A binder for this site on a bacterial TetR-family transcriptional regulator faced a problem of mixed chemistry. The largely helical surface set acidic and basic side chains beside aliphatic and aromatic ones, and covering nonpolar groups on such a surface risks stripping water from the charges next door.

The target had this sequence: MGLREEKKAKTKKRISDLATGLFIEKGFANVTVAEIAQKAEVSVPTLFNYFPTKESFVFDEETERERGFLDAVLNRKKGTSILDALLDHGLKSSAFKPEYLNNSGSFRELVQSTPELSAYERQLSMRYEKSLADVLQKEASKKLQRAQAEAIARFLLDAFYRAIDSSNPKATLVSLFKLIKEGWDE

The starting binder, a nanobody, had this one: QWQLVESGGGLVQAGGSLRLSCTASGFTLSDAWVGWYRQTAGNEREWVAFIFDETTIDYADSVKGRFTISRDNAKNTVYLQMNSLKPEDTAVYYCAAIVFEGGFFKYFKLYWGQGTPVTVSS

Predicted complex (target, then binder):
Amino acid sequence: MGLREEKKAKTKKRISDLATGLFIEKGFANVTVAEIAQKAEVSVPTLFNYFPTKESFVFDEETERERGFLDAVLNRKKGTSILDALLDHGLKSSAFKPEYLNNSGSFRELVQSTPELSAYERQLSMRYEKSLADVLQKEASKKLQRAQAEAIARFLLDAFYRAIDSSNPKATLVSLFKLIKEGWDE
Amino acid sequence: QWQLVESGGGLVQAGGSLRLSCTASGFTLSDAWVGWYRQTAGNEREWVAFIFDETTIDYADSVKGRFTISRDNAKNTVYLQMNSLKPEDTAVYYCAAIVFEGGFFKYFKLYWGQGTPVTVSS
Repeated sequence: MGLREEKKAKTKKRISDLATGLFIEKGFANVTVAEIAQKAEVSVPTLFNYFPTKESFVFDEETERERGFLDAVLNRKKGTSILDALLDHGLKSSAFKPEYLNNSGSFRELVQSTPELSAYERQLSMRYEKSLADVLQKEASKKLQRAQAEAIARFLLDAFYRAIDSSNPKATLVSLFKLIKEGWDE
Repeated sequence: QWQLVESGGGLVQAGGSLRLSCTASGFTLSDAWVGWYRQTAGNEREWVAFIFDETTIDYADSVKGRFTISRDNAKNTVYLQMNSLKPEDTAVYYCAAIVFEGGFFKYFKLYWGQGTPVTVSS
């Protein structure tokens, strides 16, 4: 990443954190894009260059997250299975650090209680399913039909959400990956 | 281990001033959202002020013009300067900090202090 792109990424994160904090404190509906622009000291057109919708302020790393799990598959060491690479990628995430797993008033609560944010997250999940399915079809040693690739991608992405919301996130994630690795037949 | 500790409360006459401090250990406040809240007996906590950076500061209407929130990153401390205090400002004052992290999901950690009592006598 070049210096210009690094500076742009830091600015985007700052505005996202500013906006997300306002949403937490005042409620999603009670914060306008104009207010965010004023507090960030940027124009509204400049905000739309970073964030095409009000919902997108909350999901500032959506492209980086997508690249992260695609690259975990594409750049895996020889002899490493796709499943093991994705599991390792997920377990290394800051989301699984103890300080975030025990957090009250969580980001998940904000998203789940806000219909607009929940809907946006579902759209992101559908985008990630498509891109992961593409990489699975390309990289799997055994040929996958499109429906199979999409189903596997869906299960794997959903496993992260279920693990984060569980009482034992790391163990849950490992268990769900084991389930798909072994296949269920009772 | 982490800690968020308020100090500077006490008893003050109406019209007087107090400066509250909120100091973090075990984590950094420089990029955090930090807010002050207050609570009287039998009531829910009331938001008072917050700060994210030099330009992202806001106050509840009841304290605008009288209270000033500021940050000293070298001391890992946020201050609430309370001027022209009124008896209705009597409460336990809490600071809270929100630290955002990226990664697979966007997450935050919410830290609360223990509170510092403020009594404003008539």

All structures and outcomes here were predicted by computation, and none was tested by experiment. Numbering runs sequentially along each chain, without an antibody scheme. Each mutant was made from the incumbent, the best design up to that point.

## Mutant 1: W33→T + T56→F

Binder W33, in CDR1, lay against target L18, G21 and L22 and hydrogen-bonded to the D17 backbone. In CDR2, T56 touched target L18 and K39. Given both changes, predicted binding dropped, and the starting design stayed. The mutant could not be placed reliably, so no contacts explained the loss.

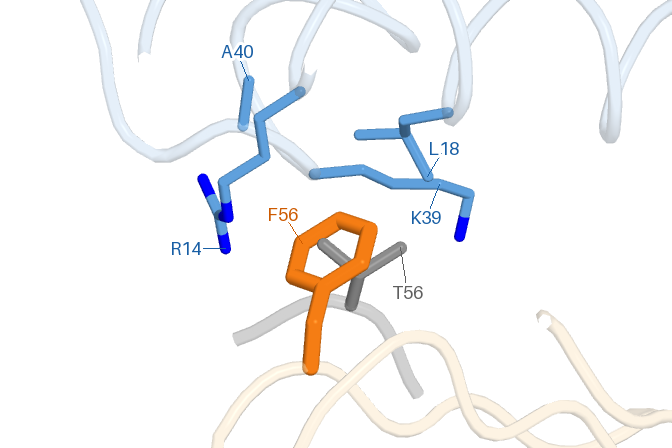
T56→F near target R14, L18 and K39, with the old side chain gray, the new one orange and target residues blue. The close-ups each come from a single predicted structure, whose polar contacts are dashed; the text goes by what most predictions agree on, which may be fewer bonds.

## Mutant 2: F108→H + L110→F

In CDR3, F108 rested on target I24 and G105 through F107, while the binder's L110 backbone bonded to target N103. The pair was probably indistinguishable from the incumbent and was not kept. Histidine hydrogen-bonded to target S106 and the F107 backbone, perhaps offsetting lost packing; the new phenylalanine only grazed target N103.

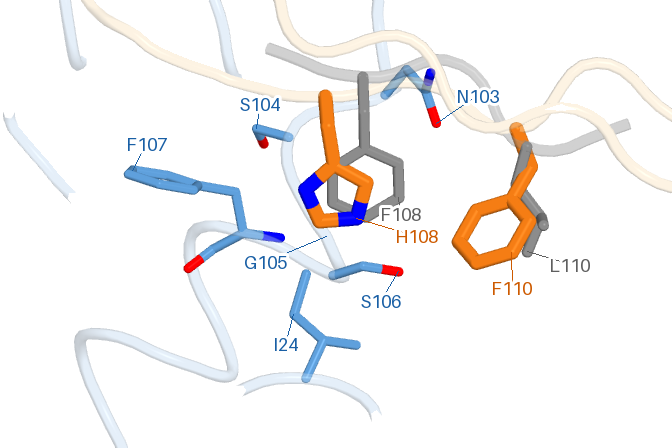
F108→H + L110→F beside target I24, N103, S106 and F107.

## Mutant 3: W33→Y

Tyrosine replaced the binder tryptophan that spanned target D17, L18, G21 and L22. Predicted binding was enhanced, and this mutant became the incumbent. Y33 touched only target G21, but framework W47 gained a hydrogen bond to target E25, and binder F50 reached target K39. The smaller ring may have let its neighbours settle closer.

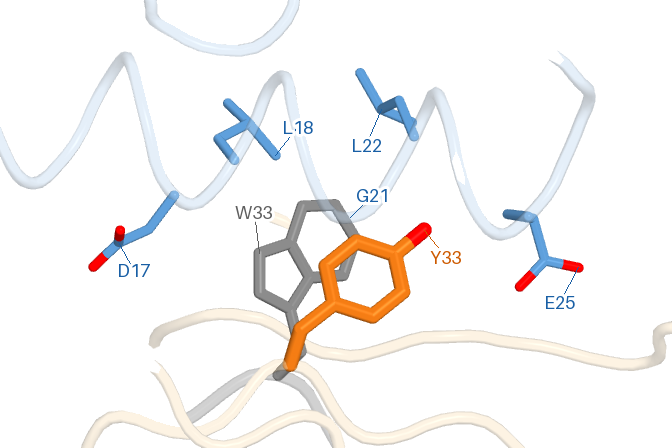
W33→Y among target D17, L18, G21, L22 and E25.

## Mutant 4: F52→Y + G103→K

Binder F52 lay across target R14, D17 and L18, and the backbone of binder G103 bonded to target E61. With these changes, modelled binding fell steeply, and the incumbent stood. No dependable structure emerged. Lysine may have crowded CDR3, although the added hydroxyl in CDR2 could also have been responsible.

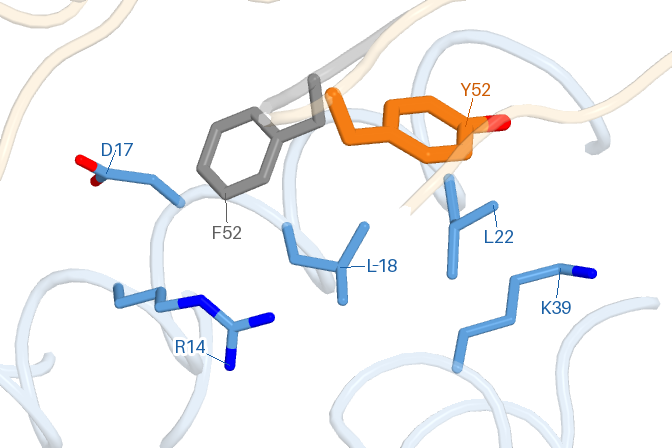
F52→Y, laid onto the earlier design's pose, near target R14, D17 and L18.

## Mutant 5: G102→A + F108→R

The binder's G102 backbone bonded to target S94, while its F108 sat among target T20, I24, S106, F107 and L110. The pair was flagged as far looser in prediction and discarded. Its placement was uncertain; a charge in that largely nonpolar patch and a less pliable loop were both plausible causes.

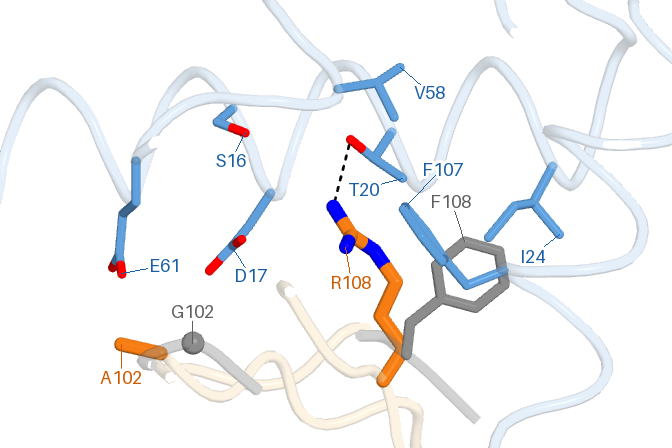
G102→A + F108→R with target T20, I24, E61 and F107.

## Mutant 6: F104→P + Y107→S

Binder F104 contacted target F69, H89 and F160, and its backbone bonded to R65; binder Y107 met target A95, S104 and I164. Computed binding was preserved, and the incumbent remained. Proline brushed target R65 and S93, serine found no lasting partner, and binder G102 lost its bond to target S94. Neither ring appeared indispensable.

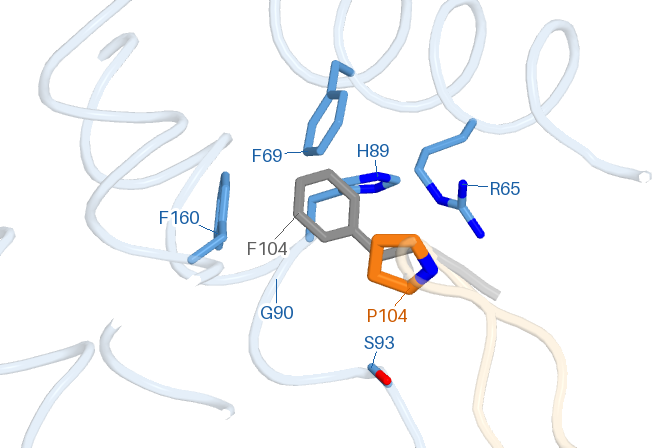
F104→P near target R65, F69, H89, S93 and F160.

## Mutant 7: F108→Y

This change added a hydroxyl to the binder ring lodged among target T20, I24, S106, F107 and L110. Predicted binding stayed level, and phenylalanine was retained. Tyrosine kept only target I24 and F107, suggesting that a ring could serve here without the full set of contacts.

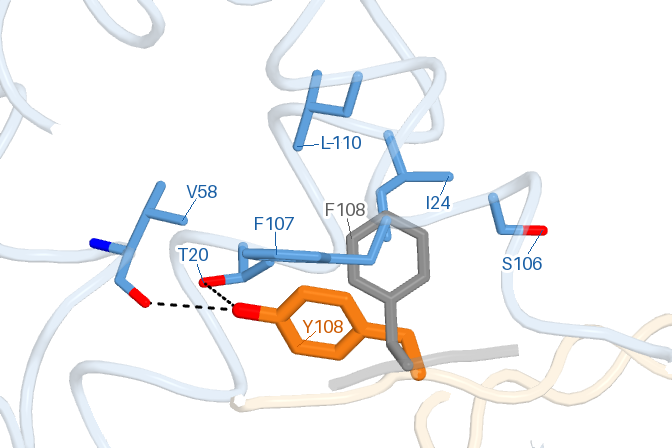
F108→Y among target T20, I24, S106, F107 and L110.

## Mutant 8: F50→H + K109→W

In CDR2, F50 touched target L22 and K39; in CDR3, K109 lay along target Y100 and N103. The pair was predicted to bind more tightly, and both changes were carried forward. Histidine hydrogen-bonded to target E25, and tryptophan added target A95 to the lysine's contacts. A donor would suit that carboxylate, but this comparison could not apportion the gain.

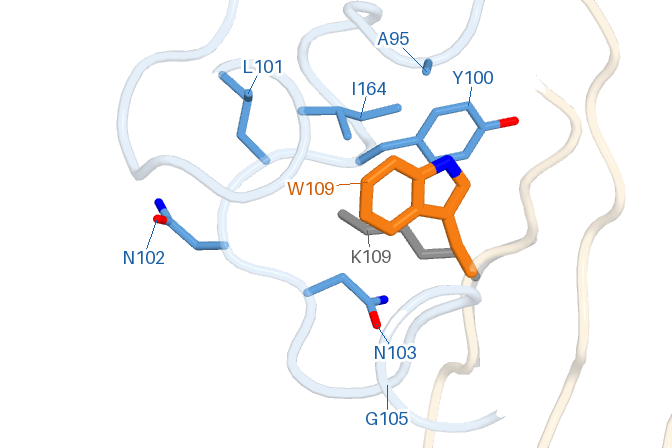
K109→W beside target A95, Y100 and N103.

## Mutant 9: F104→R + F108→Q

Binder F104 now touched target F69, H89, L157 and F160, and binder F108 still occupied the patch around target I24 and F107. In this mutant, predicted binding was greatly diminished, and neither change survived. No trustworthy arrangement was found, though two strongly polar side chains probably matched these mostly nonpolar surroundings poorly.

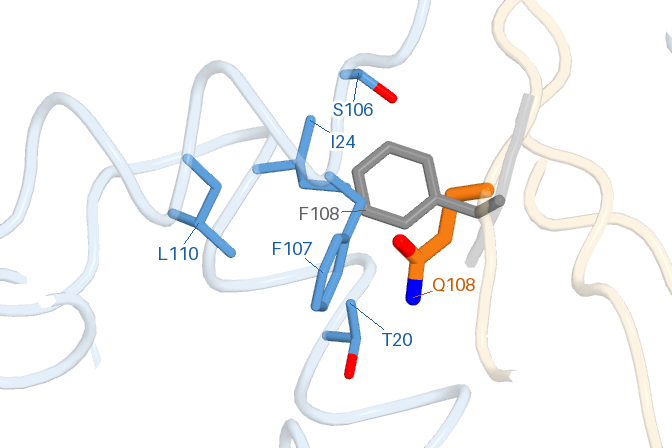
F108→Q with target T20, I24, S106, F107 and L110.

## Mutant 10: G103→W + L110→Y

Binder G103 and L110 made backbone hydrogen bonds to target R65 and N103, respectively. Given the two replacements, computed binding dropped sharply, and the incumbent held. Tryptophan lodged against target H89, G90, S93 and F160, and tyrosine bonded to target E25. However, binder Y33, W47 and H50 all lost their hydrogen bonds to that glutamate, which may have outweighed the new contacts.

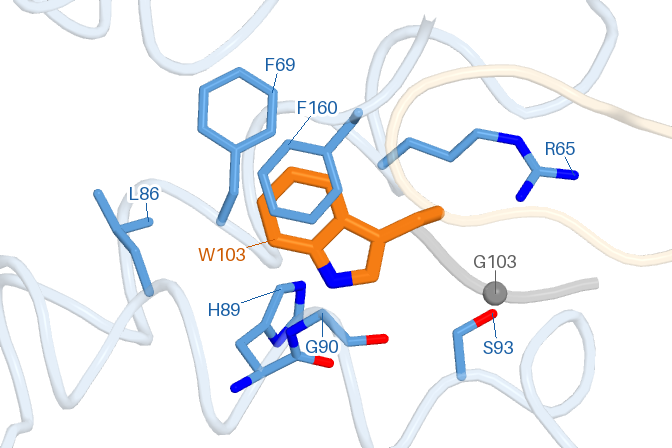
G103→W near target R65, H89, G90, S93 and F160.

## Mutant 11: F104→P

Proline, this time alone, replaced the binder ring that met target F69, H89, L157 and F160. The mutant was probably indistinguishable from the incumbent and was set aside. Proline skimmed target E61 and R65, and binder G102 and G103 lost their backbone bonds. Binder F105 gained contact with target R65, possibly in compensation.

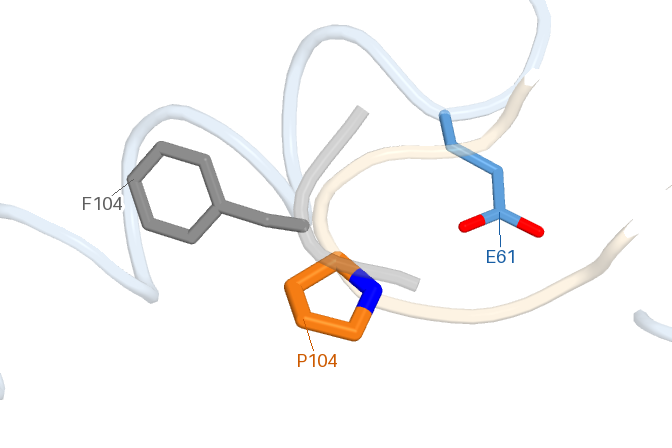
F104→P near target E61, with the old binder laid onto the new pose.

## Mutant 12: E101→L + F104→P

The same proline was combined with a change at binder E101, which hydrogen-bonded to target S94 and Y100. Predicted binding was enhanced, making this the incumbent. The binder shifted: leucine lay against target Y100 and N103, its backbone bonding to the former, and proline settled on target R65 and A95. Since proline alone had been neutral, leucine probably supplied the gain, at least in its company, by giving the target tyrosine a nonpolar partner.

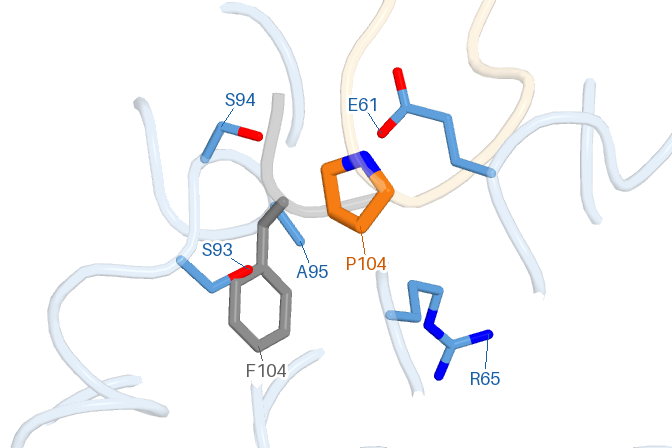
F104→P near target R65, S94 and A95, with the old binder laid onto the new pose.

## Mutant 13: W109→K

Binder W109, by now touching and hydrogen-bonding to target N103 alone, reverted to lysine. Modelled binding rose, and the change was kept. Lysine touched the same residue without the hydrogen bond, so the contacts did not explain the improvement. The result hinted that histidine had driven the gain in mutant 8, although the pose had since moved.

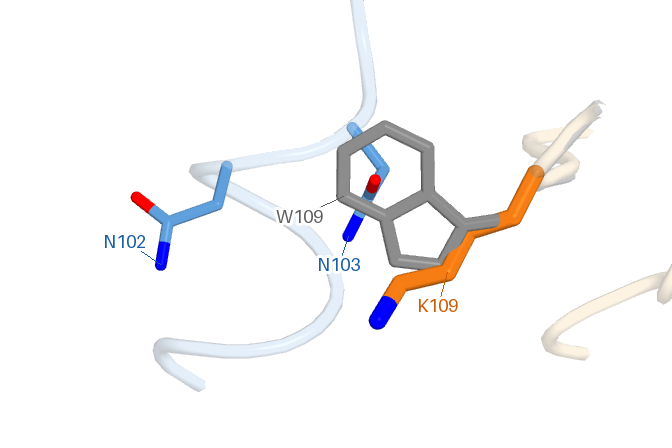
W109→K beside target N102 and N103.

## Mutant 14: K106→G

Binder K106, in CDR3, formed salt bridges with target D17 and D60, hydrogen-bonded to S16 and lay against T20 and F107. The glycine mutant was predicted to be looser than the incumbent and was dropped. Only a glancing contact with target F107 remained at this position. The loss probably reflected how well lysine's charged tip and hydrocarbon stem had suited those partners.

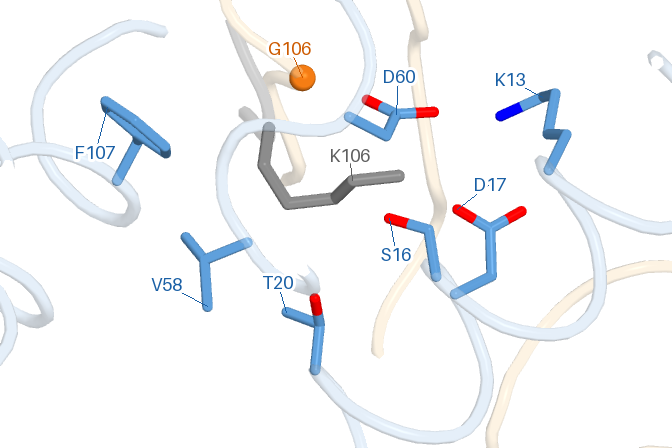
K106→G among target S16, D17, T20, D60 and F107.

## Mutant 15: T56→I + Y107→E

Binder T56 touched target L18 and K39, bonding to the latter's backbone; binder Y107 contacted target Y100, N103, S104 and F107. Expected binding was diminished, and the incumbent stayed. Isoleucine kept the packing but lost the bond, while glutamate retained only target Y100 and S104. Because serine had earlier been tolerated at 107, the lost bond or new charge seemed likelier causes than the missing ring.

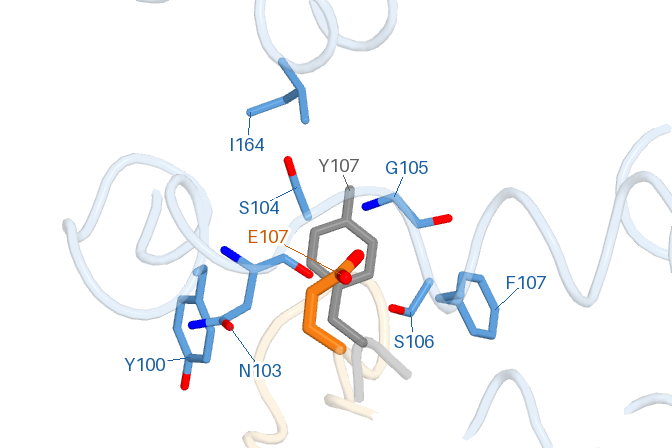
Y107→E near target Y100, N103, S104 and F107.

## Mutant 16: D53→G + F100→T

In CDR2, D53 formed a salt bridge with target R14; in CDR3, F100 covered target D17 and T20. With both replaced, predicted binding fell a long way, and the pair was rejected. The bridge vanished, and threonine reached only target D17. Either loss could have loosened the hold on this helix.

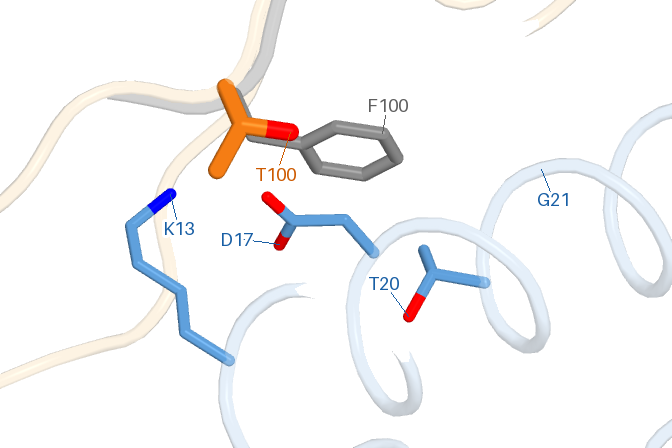
F100→T beside target K13, D17, T20 and G21.

## What the predictions favored

The best design was mutant 13, which carried W33→Y + F50→H + E101→L + F104→P and ranked far above the start, with a confidently predicted interface.

Its sequence was: QWQLVESGGGLVQAGGSLRLSCTASGFTLSDAYVGWYRQTAGNEREWVAHIFDETTIDYADSVKGRFTISRDNAKNTVYLQMNSLKPEDTAVYYCAAIVFLGGPFKYFKLYWGQGTPVTVSS

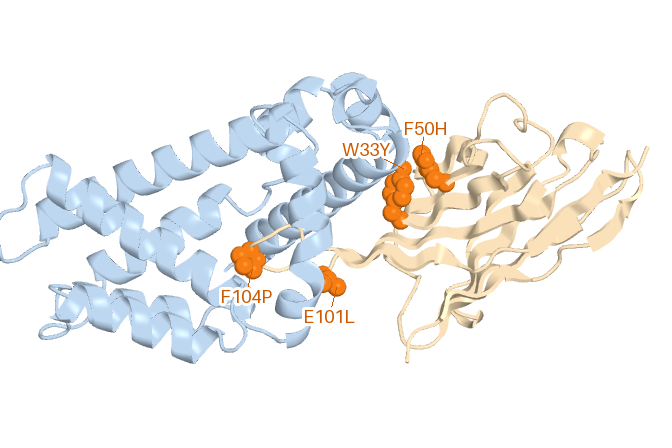
The whole final complex, with the target pale blue, the binder pale orange and side chains that differ from the start as orange spheres.

The predictions favored a binder that supplied partners for the target's charges. Binder Y33, W47 and H50 offered ring-borne hydrogen-bond donors to target E25, and binder K106 bridged target D17 and D60. Binder D53 and D58 paired with target R14 and K39, though neither was tested alone. Nonpolar packing completed the interface: binder F52 and F100 along the helix bearing target D17, binder L101 on target Y100, binder F105 against target F160, Y161 and I164, and a ring at binder 108 against target F107.

Binder 104 tolerated proline and 107 serine, while tryptophan at 109 ultimately did worse than lysine. The predictions argued directly against removing binder K106. Less certainly, because the changes came in pairs, they disfavored replacing the binder's glycines at 102 and 103, putting arginine or glutamine at 108, losing the hydroxyl at 56, or trimming D53 and F100 together.